Engineer: The target is a KfrB domain-containing protein from Nitrosospira: MSQDTAPKKQRILVMNGQRLIQTDEDGKWVTQKVGKAGSLKPGIYAAYMATDADKALQHTGIVFHIDERYVYLQEPHGNTRHPLKAFDAVPENGKTICITYEAGRALTTAVVLSPTHKLTR

The starting design is a 66-residue minibinder: SLEEEIKIAIYKMQKFLERIVRNNALTEESIAKYERMMEIKQKIRATKDEAEKRRLLAELRRVINQ

Here is the predicted structure of the unmutated complex.
């Protein structure tokens, strides 16, 4: 049982109102769970490409996946992963949030689009 | 400029994604193509060397146009 050294790659496909949680099983992507997309835009969210968040920076993006170790955020510059245990309250998939760190704790703020809010490119 | 060319290529990546989603064409082939684009984009953002950025941009353009 190889549970401790080679975590399987994960990706999330969002289509037709659904989130397909997939893992790479011996070179083939297998859907392990299906959930609701909520407010996530259709697309491909490559959790396996996420990098460890630089805790010195402010991170703004869309929460697209949460597993037992990380919260995954899609940012304009790339996907980041944030230690789950750093959060007092677990963020919700589909939410756009701003994460900052203070003394190793993840502080979150909801981001609400307004008429004057500039869309990211 | 190089940075403007990179922005245009990234825009084309996004349009490719929007097209395959709109056309219900999320196949293993189209997903793999987009993931390759993302990998190249990540390498472009990670390097400071202009010659390497230009090489990676050319590769990104080739993948986009396949």

Where do they meet?

Analyst: Every structure and binding effect discussed here is computed, not measured. The target offers a nonpolar patch around Ile44, with Leu13, Met15, Pro42 and Gly43. The binder covers it with Leu17 and Val21 from helix 1, Leu26 from a loop, and Ile31 and Tyr34 from helix 2. Also on helix 2, Glu28 and Glu35 pair with target Arg11, Met38 and Gln42 lie against target Met49, and Arg45 reaches target His77.

Engineer: Each round edits the current lead, the best binder so far. Does glutamate 35 to leucine leave binding better or worse than at the start?

Analyst: Far better, by prediction. Glu35 has a salt bridge to target Arg11 and a hydrogen bond to Tyr48. Leucine gives up both and settles against the target's Ile44, Tyr48 and Met49. Burying those nonpolar surfaces seems to be worth more than the polar links. Leu35 is carried forward.

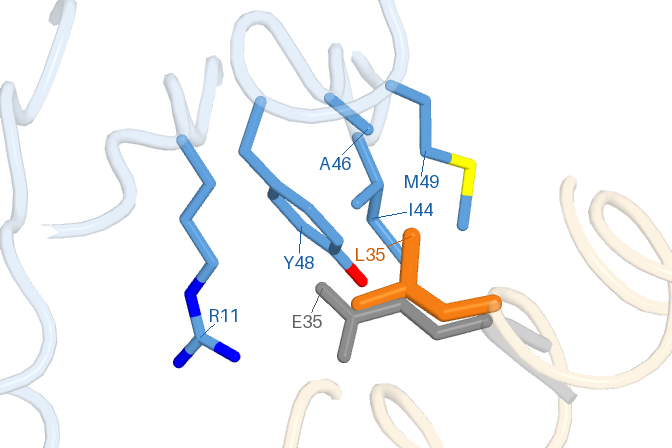
Glutamate 35 to leucine, with the old side chain gray, the new one orange, and target Arg11, Ile44, Tyr48 and Met49 in blue. In every panel, a dashed line is a polar contact in that particular model; the text counts only contacts that most of the models share.

Engineer: Is isoleucine 31 to arginine a gain-of-affinity swap?

Analyst: No, predicted affinity falls sharply. Ile31 rests against target Arg11, Leu13 and Ile44, whereas the variant cannot be placed reliably on the target. A positive charge on a greasy patch, beside another arginine, is a plausible cause. Ile31 stays.

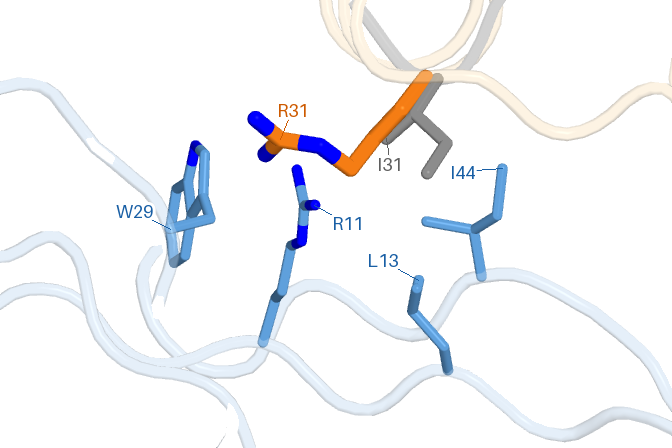
Isoleucine 31 to arginine, overlaid on the earlier design's pose, with target Arg11, Leu13, Trp29 and Ile44.

Engineer: Would leucine 17 to asparagine, together with isoleucine 20 to leucine, be expected to raise or lower binding?

Analyst: Lower it greatly, the prediction says. On helix 1, Leu17 leans on target Ile44 and Ile20 just grazes it. With both swaps, no dependable binding arrangement emerges. Short, polar asparagine may cover Ile44 poorly, but either swap could be responsible, and neither is kept.

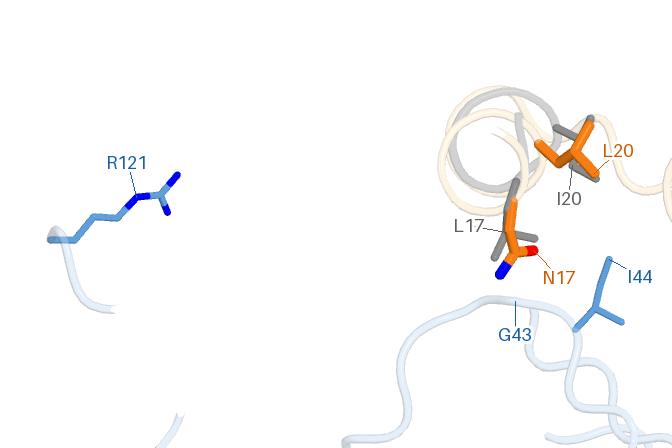
Leucine 17 to asparagine and isoleucine 20 to leucine, with target Gly43, Ile44 and Arg121.

Engineer: Does tyrosine 11 to aspartate raise, lower or preserve binding?

Analyst: It preserves predicted binding. Tyr11, on helix 1, has no lasting contact, and aspartate only brushes target Arg121, probably too lightly for the opposite charges to matter. The current lead stands.

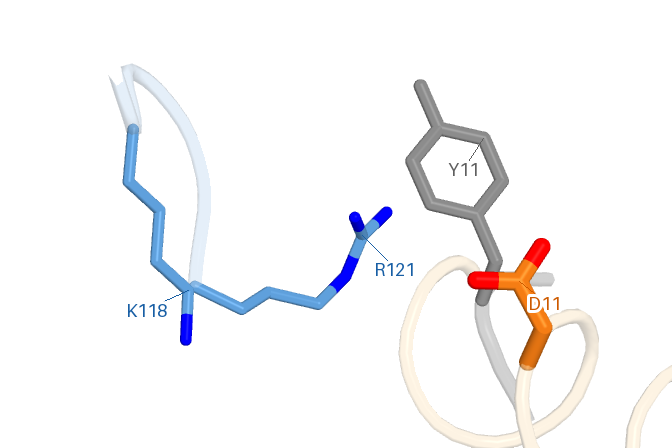
Tyrosine 11 to aspartate, with target Lys118 and Arg121.

Engineer: Tell me whether leucine 17 to histidine plus arginine 45 to tyrosine binds better or worse.

Analyst: Better, as modelled, and both are kept. Where Leu17 touches only target Ile44, histidine lies against Gly43 too and hydrogen-bonds to the Ile44 backbone. Its ring offers both a packing surface and a polar nitrogen. Tyr45 rests on target His77 as arginine does. The contacts point toward His17, though this round cannot separate the two.

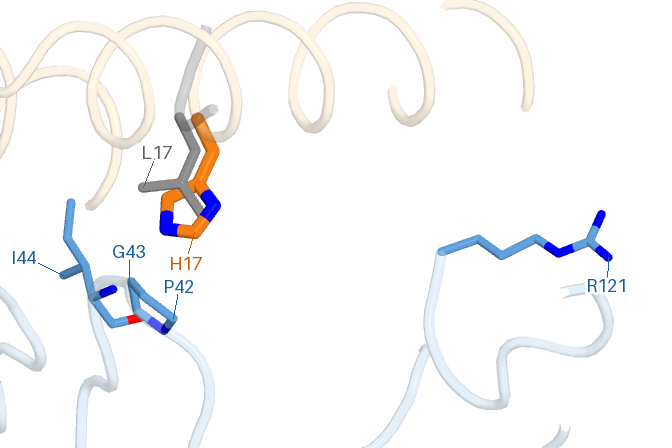
Leucine 17 to histidine, with target Pro42, Gly43, Ile44 and Arg121.

Engineer: Does glutamine 14 to arginine gain affinity?

Analyst: No, computed affinity is about unchanged. Gln14, on helix 1, sits against target Arg121 and hydrogen-bonds to its backbone, while arginine hardly reaches it. That residue ends the target chain, so it may be too mobile to make a useful anchor. Gln14 stays.

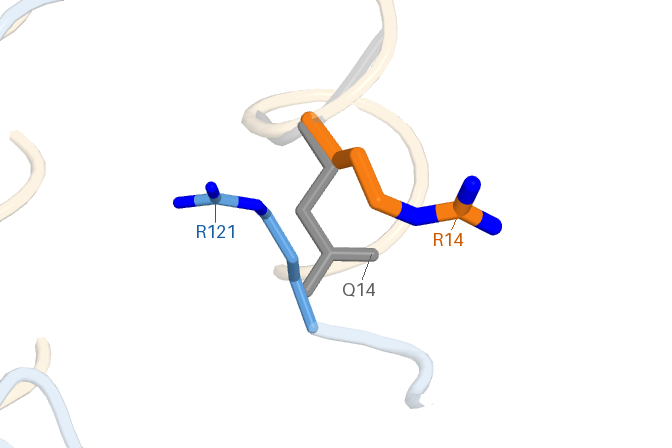
Glutamine 14 to arginine, with target Arg121.

Engineer: Relative to the current lead, would leucine 35 to phenylalanine raise or lower binding?

Analyst: It is expected to lower it a great deal. Leucine here touches target Ile44 and Met49. The ring keeps Ile44, loses Met49 and reaches Arg11, Trp29, Ala46 and Tyr48. Binder Met38 also gains contact with target Ala46, and binder Glu39 a hydrogen bond to target Tyr48. These added contacts don't explain the drop; perhaps the rigid ring fits the space poorly. Leu35 stays.

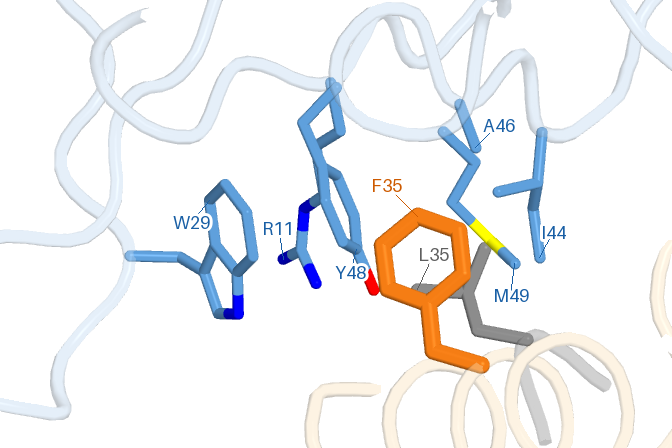
Leucine 35 to phenylalanine, with target Arg11, Trp29, Ile44, Ala46, Tyr48 and Met49.

Engineer: Say whether glutamate 39 to lysine raises, lowers or preserves binding.

Analyst: Preserves it, by prediction. Glu39, on helix 2, skims target Met49, and lysine lies more fully against it. Since reversing the charge changes so little, charge seems unimportant here. The swap is not taken up.

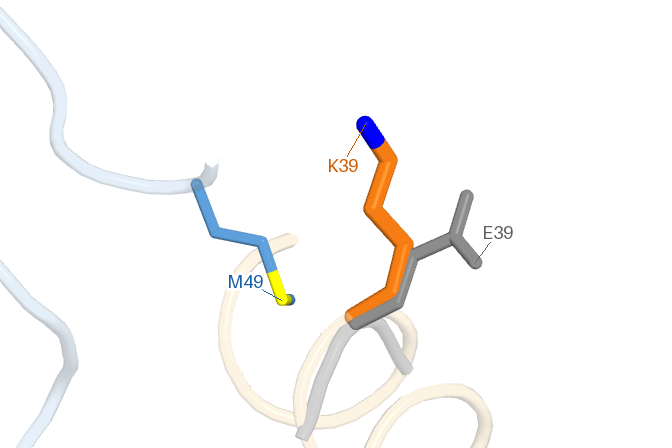
Glutamate 39 to lysine, with target Met49.

Engineer: Is binding better or worse with methionine 38 to asparagine?

Analyst: Predicted binding is worse. Both side chains touch target Met49, so the partner is the same. The likely difference is chemical: a polar amide makes a poorer neighbor for methionine than a hydrophobic chain does. Met38 remains.

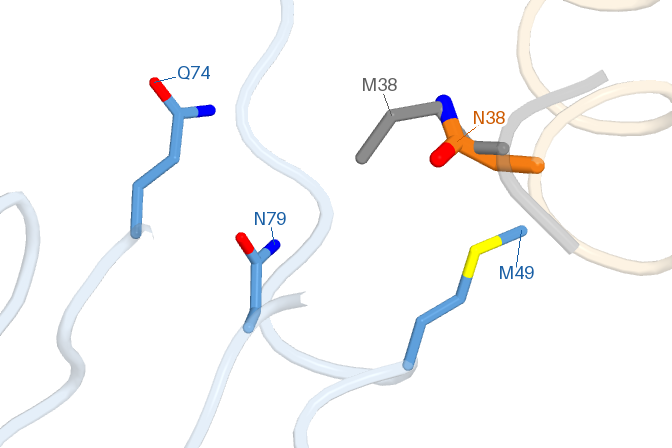
Methionine 38 to asparagine, with target Met49, Gln74 and Asn79.

Engineer: Is leucine 26 to phenylalanine a gain-of-affinity swap?

Analyst: Yes, modelled affinity improves. From the binder's loop, phenylalanine keeps leucine's contacts with target Met15 and Ile44 and adds Gly43. Glycine has no side chain, which may leave room for a flat ring. Nearby, binder Asn24 gains a hydrogen bond to target Asn16. Phe26 joins the current lead.

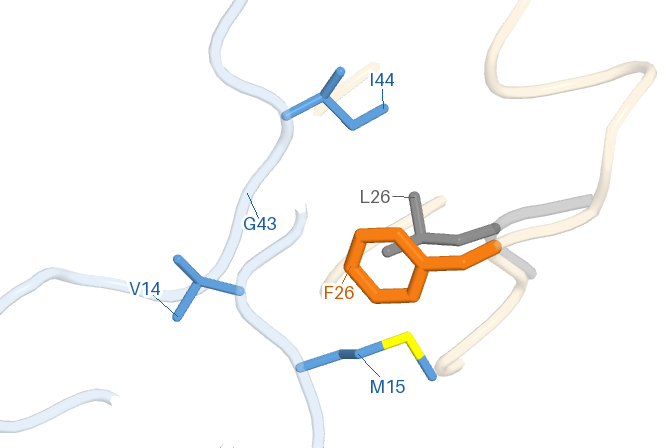
Leucine 26 to phenylalanine, with target Val14, Met15, Gly43 and Ile44.

Engineer: Would changing tyrosine 45 back to arginine raise or lower binding?

Analyst: Neither; it is expected to stay about level. Arginine still rests on target His77 and adds a hydrogen bond to it, and binder His17 picks up target Arg121. Meanwhile, binder Lys41 and Gln42 lose hydrogen bonds to the target backbone at Pro76 and Asn79. The tie suggests that His17 supplies the gain in the earlier paired swap. Tyr45 stays.

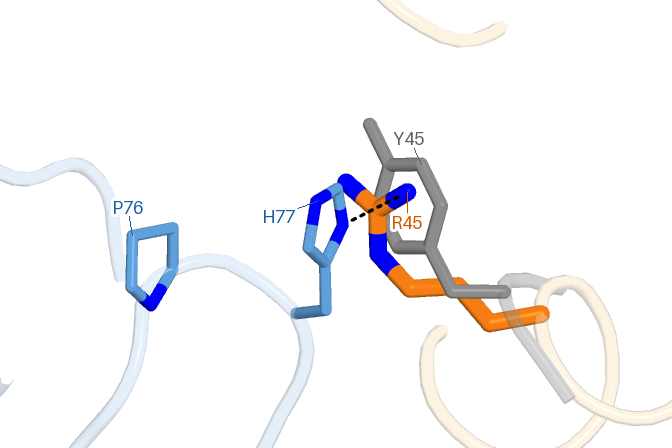
Tyrosine 45 to arginine, with target Pro76 and His77.

Engineer: Do asparagine 24 to serine and isoleucine 31 to leucine together raise, lower or preserve binding?

Analyst: They lower predicted binding. The shorter serine loses the loop's hydrogen bond to target Asn16. Leucine, branched differently from isoleucine, holds target Leu13 and Ile44 but not Arg11. Binder His17 also loses its hold on target Gly43 and Ile44, backbone hydrogen bond included, which suggests a shift in how the binder sits. Neither swap can be blamed alone, and both are dropped.

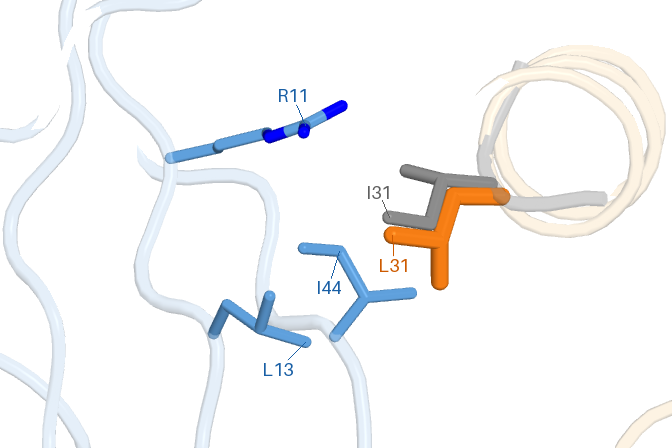
Isoleucine 31 to leucine, with target Arg11, Leu13 and Ile44.

Engineer: Does glutamate 28 to aspartate leave binding better or worse?

Analyst: Neither; computed binding looks about equal. The shorter acid loses the salt bridge to target Arg11 and finds no stable replacement. Salt bridges open to water often contribute little, which may apply here. The current lead keeps Glu28.

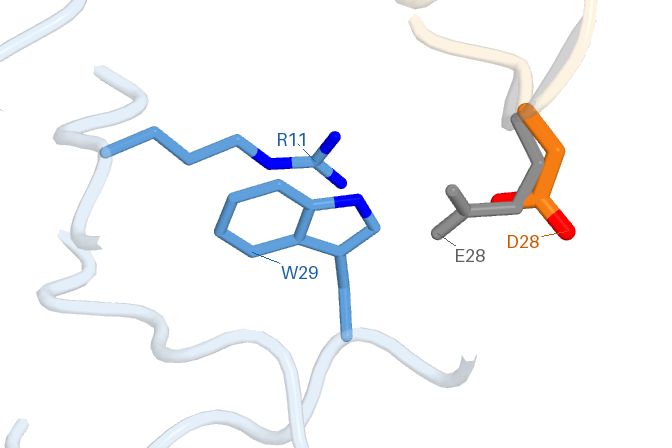
Glutamate 28 to aspartate, with target Arg11 and Trp29.

Engineer: Does methionine 38 to valine improve affinity?

Analyst: No, predicted affinity holds steady. Valine maintains the contact with target Met49 despite being smaller. Set beside asparagine, it suggests that nonpolar character matters more than length here. Met38 is retained.

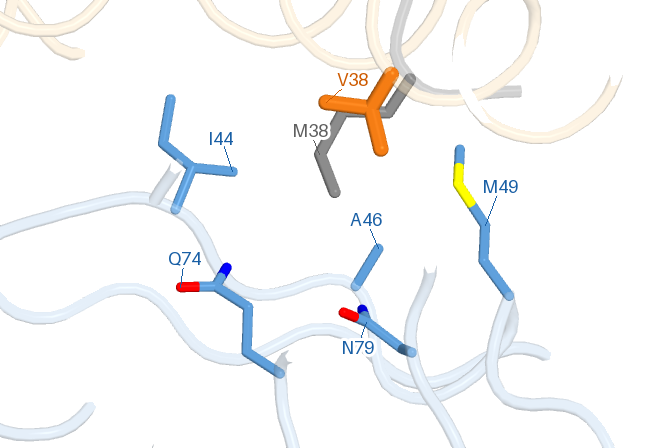
Methionine 38 to valine, with target Ile44, Ala46 and Met49.

Engineer: With Phe26 now in the binder, would leucine 35 to phenylalanine raise or lower binding?

Analyst: Lower it steeply again, by prediction. This time the ring retains leucine's target partners, Ile44, Tyr48 and Met49, and adds Arg11 and Ala46, while binder Gln42 loses its hydrogen bond to the target's Asn79 backbone. Losing Met49 therefore cannot explain both drops, and excess bulk is the more consistent inference. Leu35 stays.

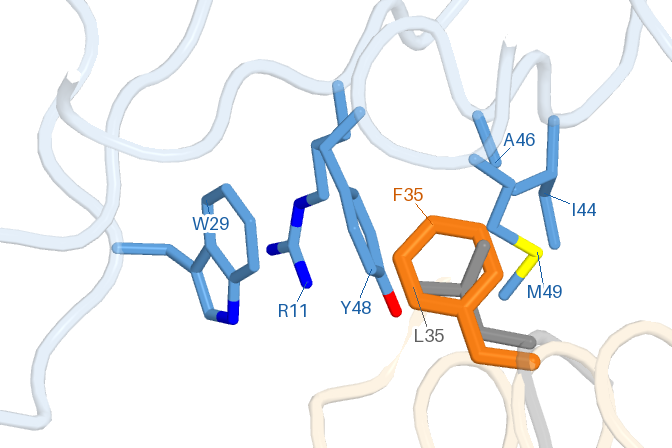
Leucine 35 to phenylalanine, with target Arg11, Ile44, Ala46, Tyr48 and Met49.

Engineer: Does asparagine 65 to aspartate raise, lower or preserve binding?

Analyst: It preserves modelled binding. This position is on helix 3, and neither residue makes a steady contact with the target, so the new charge presumably has little to act on. The current lead is unchanged.

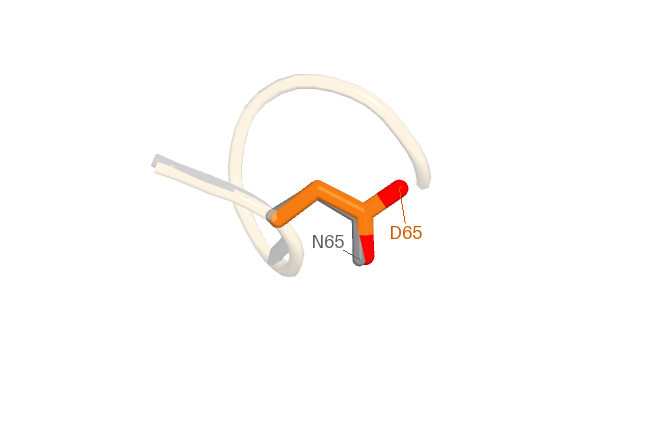
Asparagine 65 to aspartate, with no target residue near enough to draw.

Engineer: Is binding better or worse with glutamate 28 to glutamine and methionine 38 to leucine?

Analyst: Neither; the prediction is about equal. Glutamine gives up the salt bridge to target Arg11, and leucine takes over the contact with target Met49. Binder Lys41 gains contact with target His77, while Gln42 loses its bond to the target's Asn79 backbone. The effects could offset each other, but the result agrees with earlier rounds at both positions. Neither swap is kept.

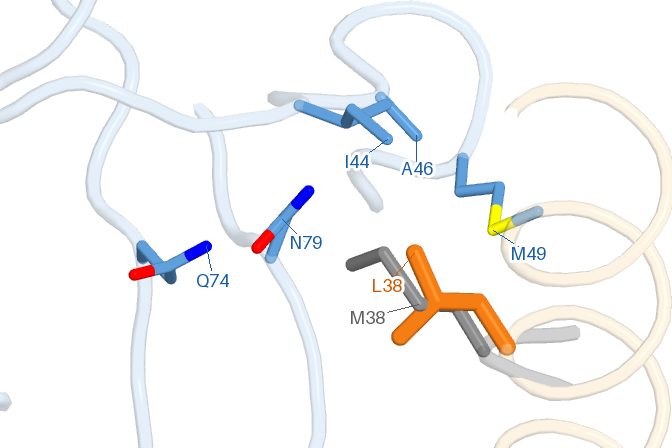
Methionine 38 to leucine, with target Ile44, Ala46, Met49 and Asn79.

Engineer: Do leucine 35 to tyrosine and glutamate 39 to phenylalanine bring a gain in affinity?

Analyst: No, they greatly reduce predicted affinity. Tyrosine keeps target Ile44 and Tyr48 but trades Met49 for Arg11 and Ala46. Phe39 still touches target Met49, but cannot make the hydrogen bond that Glu39 now has with target Tyr48. Binder Asn24 also loses its bond to target Asn16. The earlier rounds make a ring at 35 the main suspect, though Phe39 may contribute. Both are dropped.

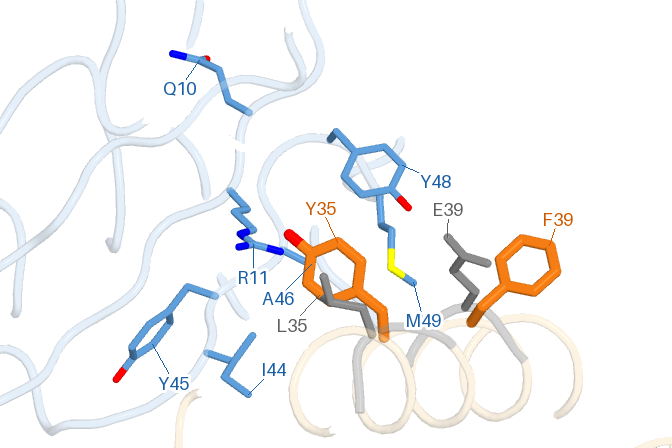
Leucine 35 to tyrosine and glutamate 39 to phenylalanine, with target Arg11, Ile44, Ala46, Tyr48 and Met49.

Engineer: Which design comes out best overall?

Analyst: The one carrying His17, Phe26, Leu35 and Tyr45: SLEEEIKIAIYKMQKFHERIVRNNAFTEESIAKYLRMMEIKQKIYATKDEAEKRRLLAELRRVINQ

It is predicted to bind far better than the start, and its interface is modelled with confidence.

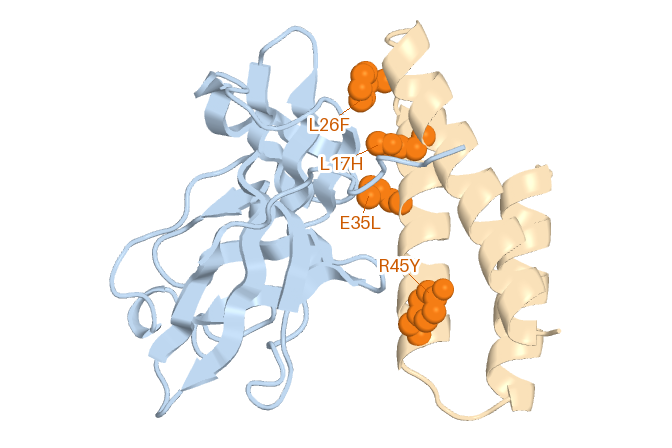
The whole final complex, with the target pale blue, the binder pale orange and the side chains that differ from the start as orange spheres.

Engineer: So what does this target want from a binder?

Analyst: The predictions favor well-fitted nonpolar cover over target Ile44 and Met49. On the binder, that means leucine at 35, isoleucine at 31, phenylalanine at 26, and a hydrophobic residue such as methionine, valine or leucine at 38. Histidine appears to suit 17, where it combines packing with a hydrogen bond to the target backbone. Binder Val21, Tyr34 and Asn24 also make contacts, but no round isolates their worth.

There is more freedom at binder positions 11, 14, 28, 39, 45 and 65, and salt bridges to target Arg11 look dispensable. The predictions disfavor glutamate or an aromatic ring at 35, arginine at 31 and asparagine at 38, along with the pairs Asn17 with Leu20 and Ser24 with Leu31. At the center of this site, a side chain's fit seems to count for more than how many target residues it touches.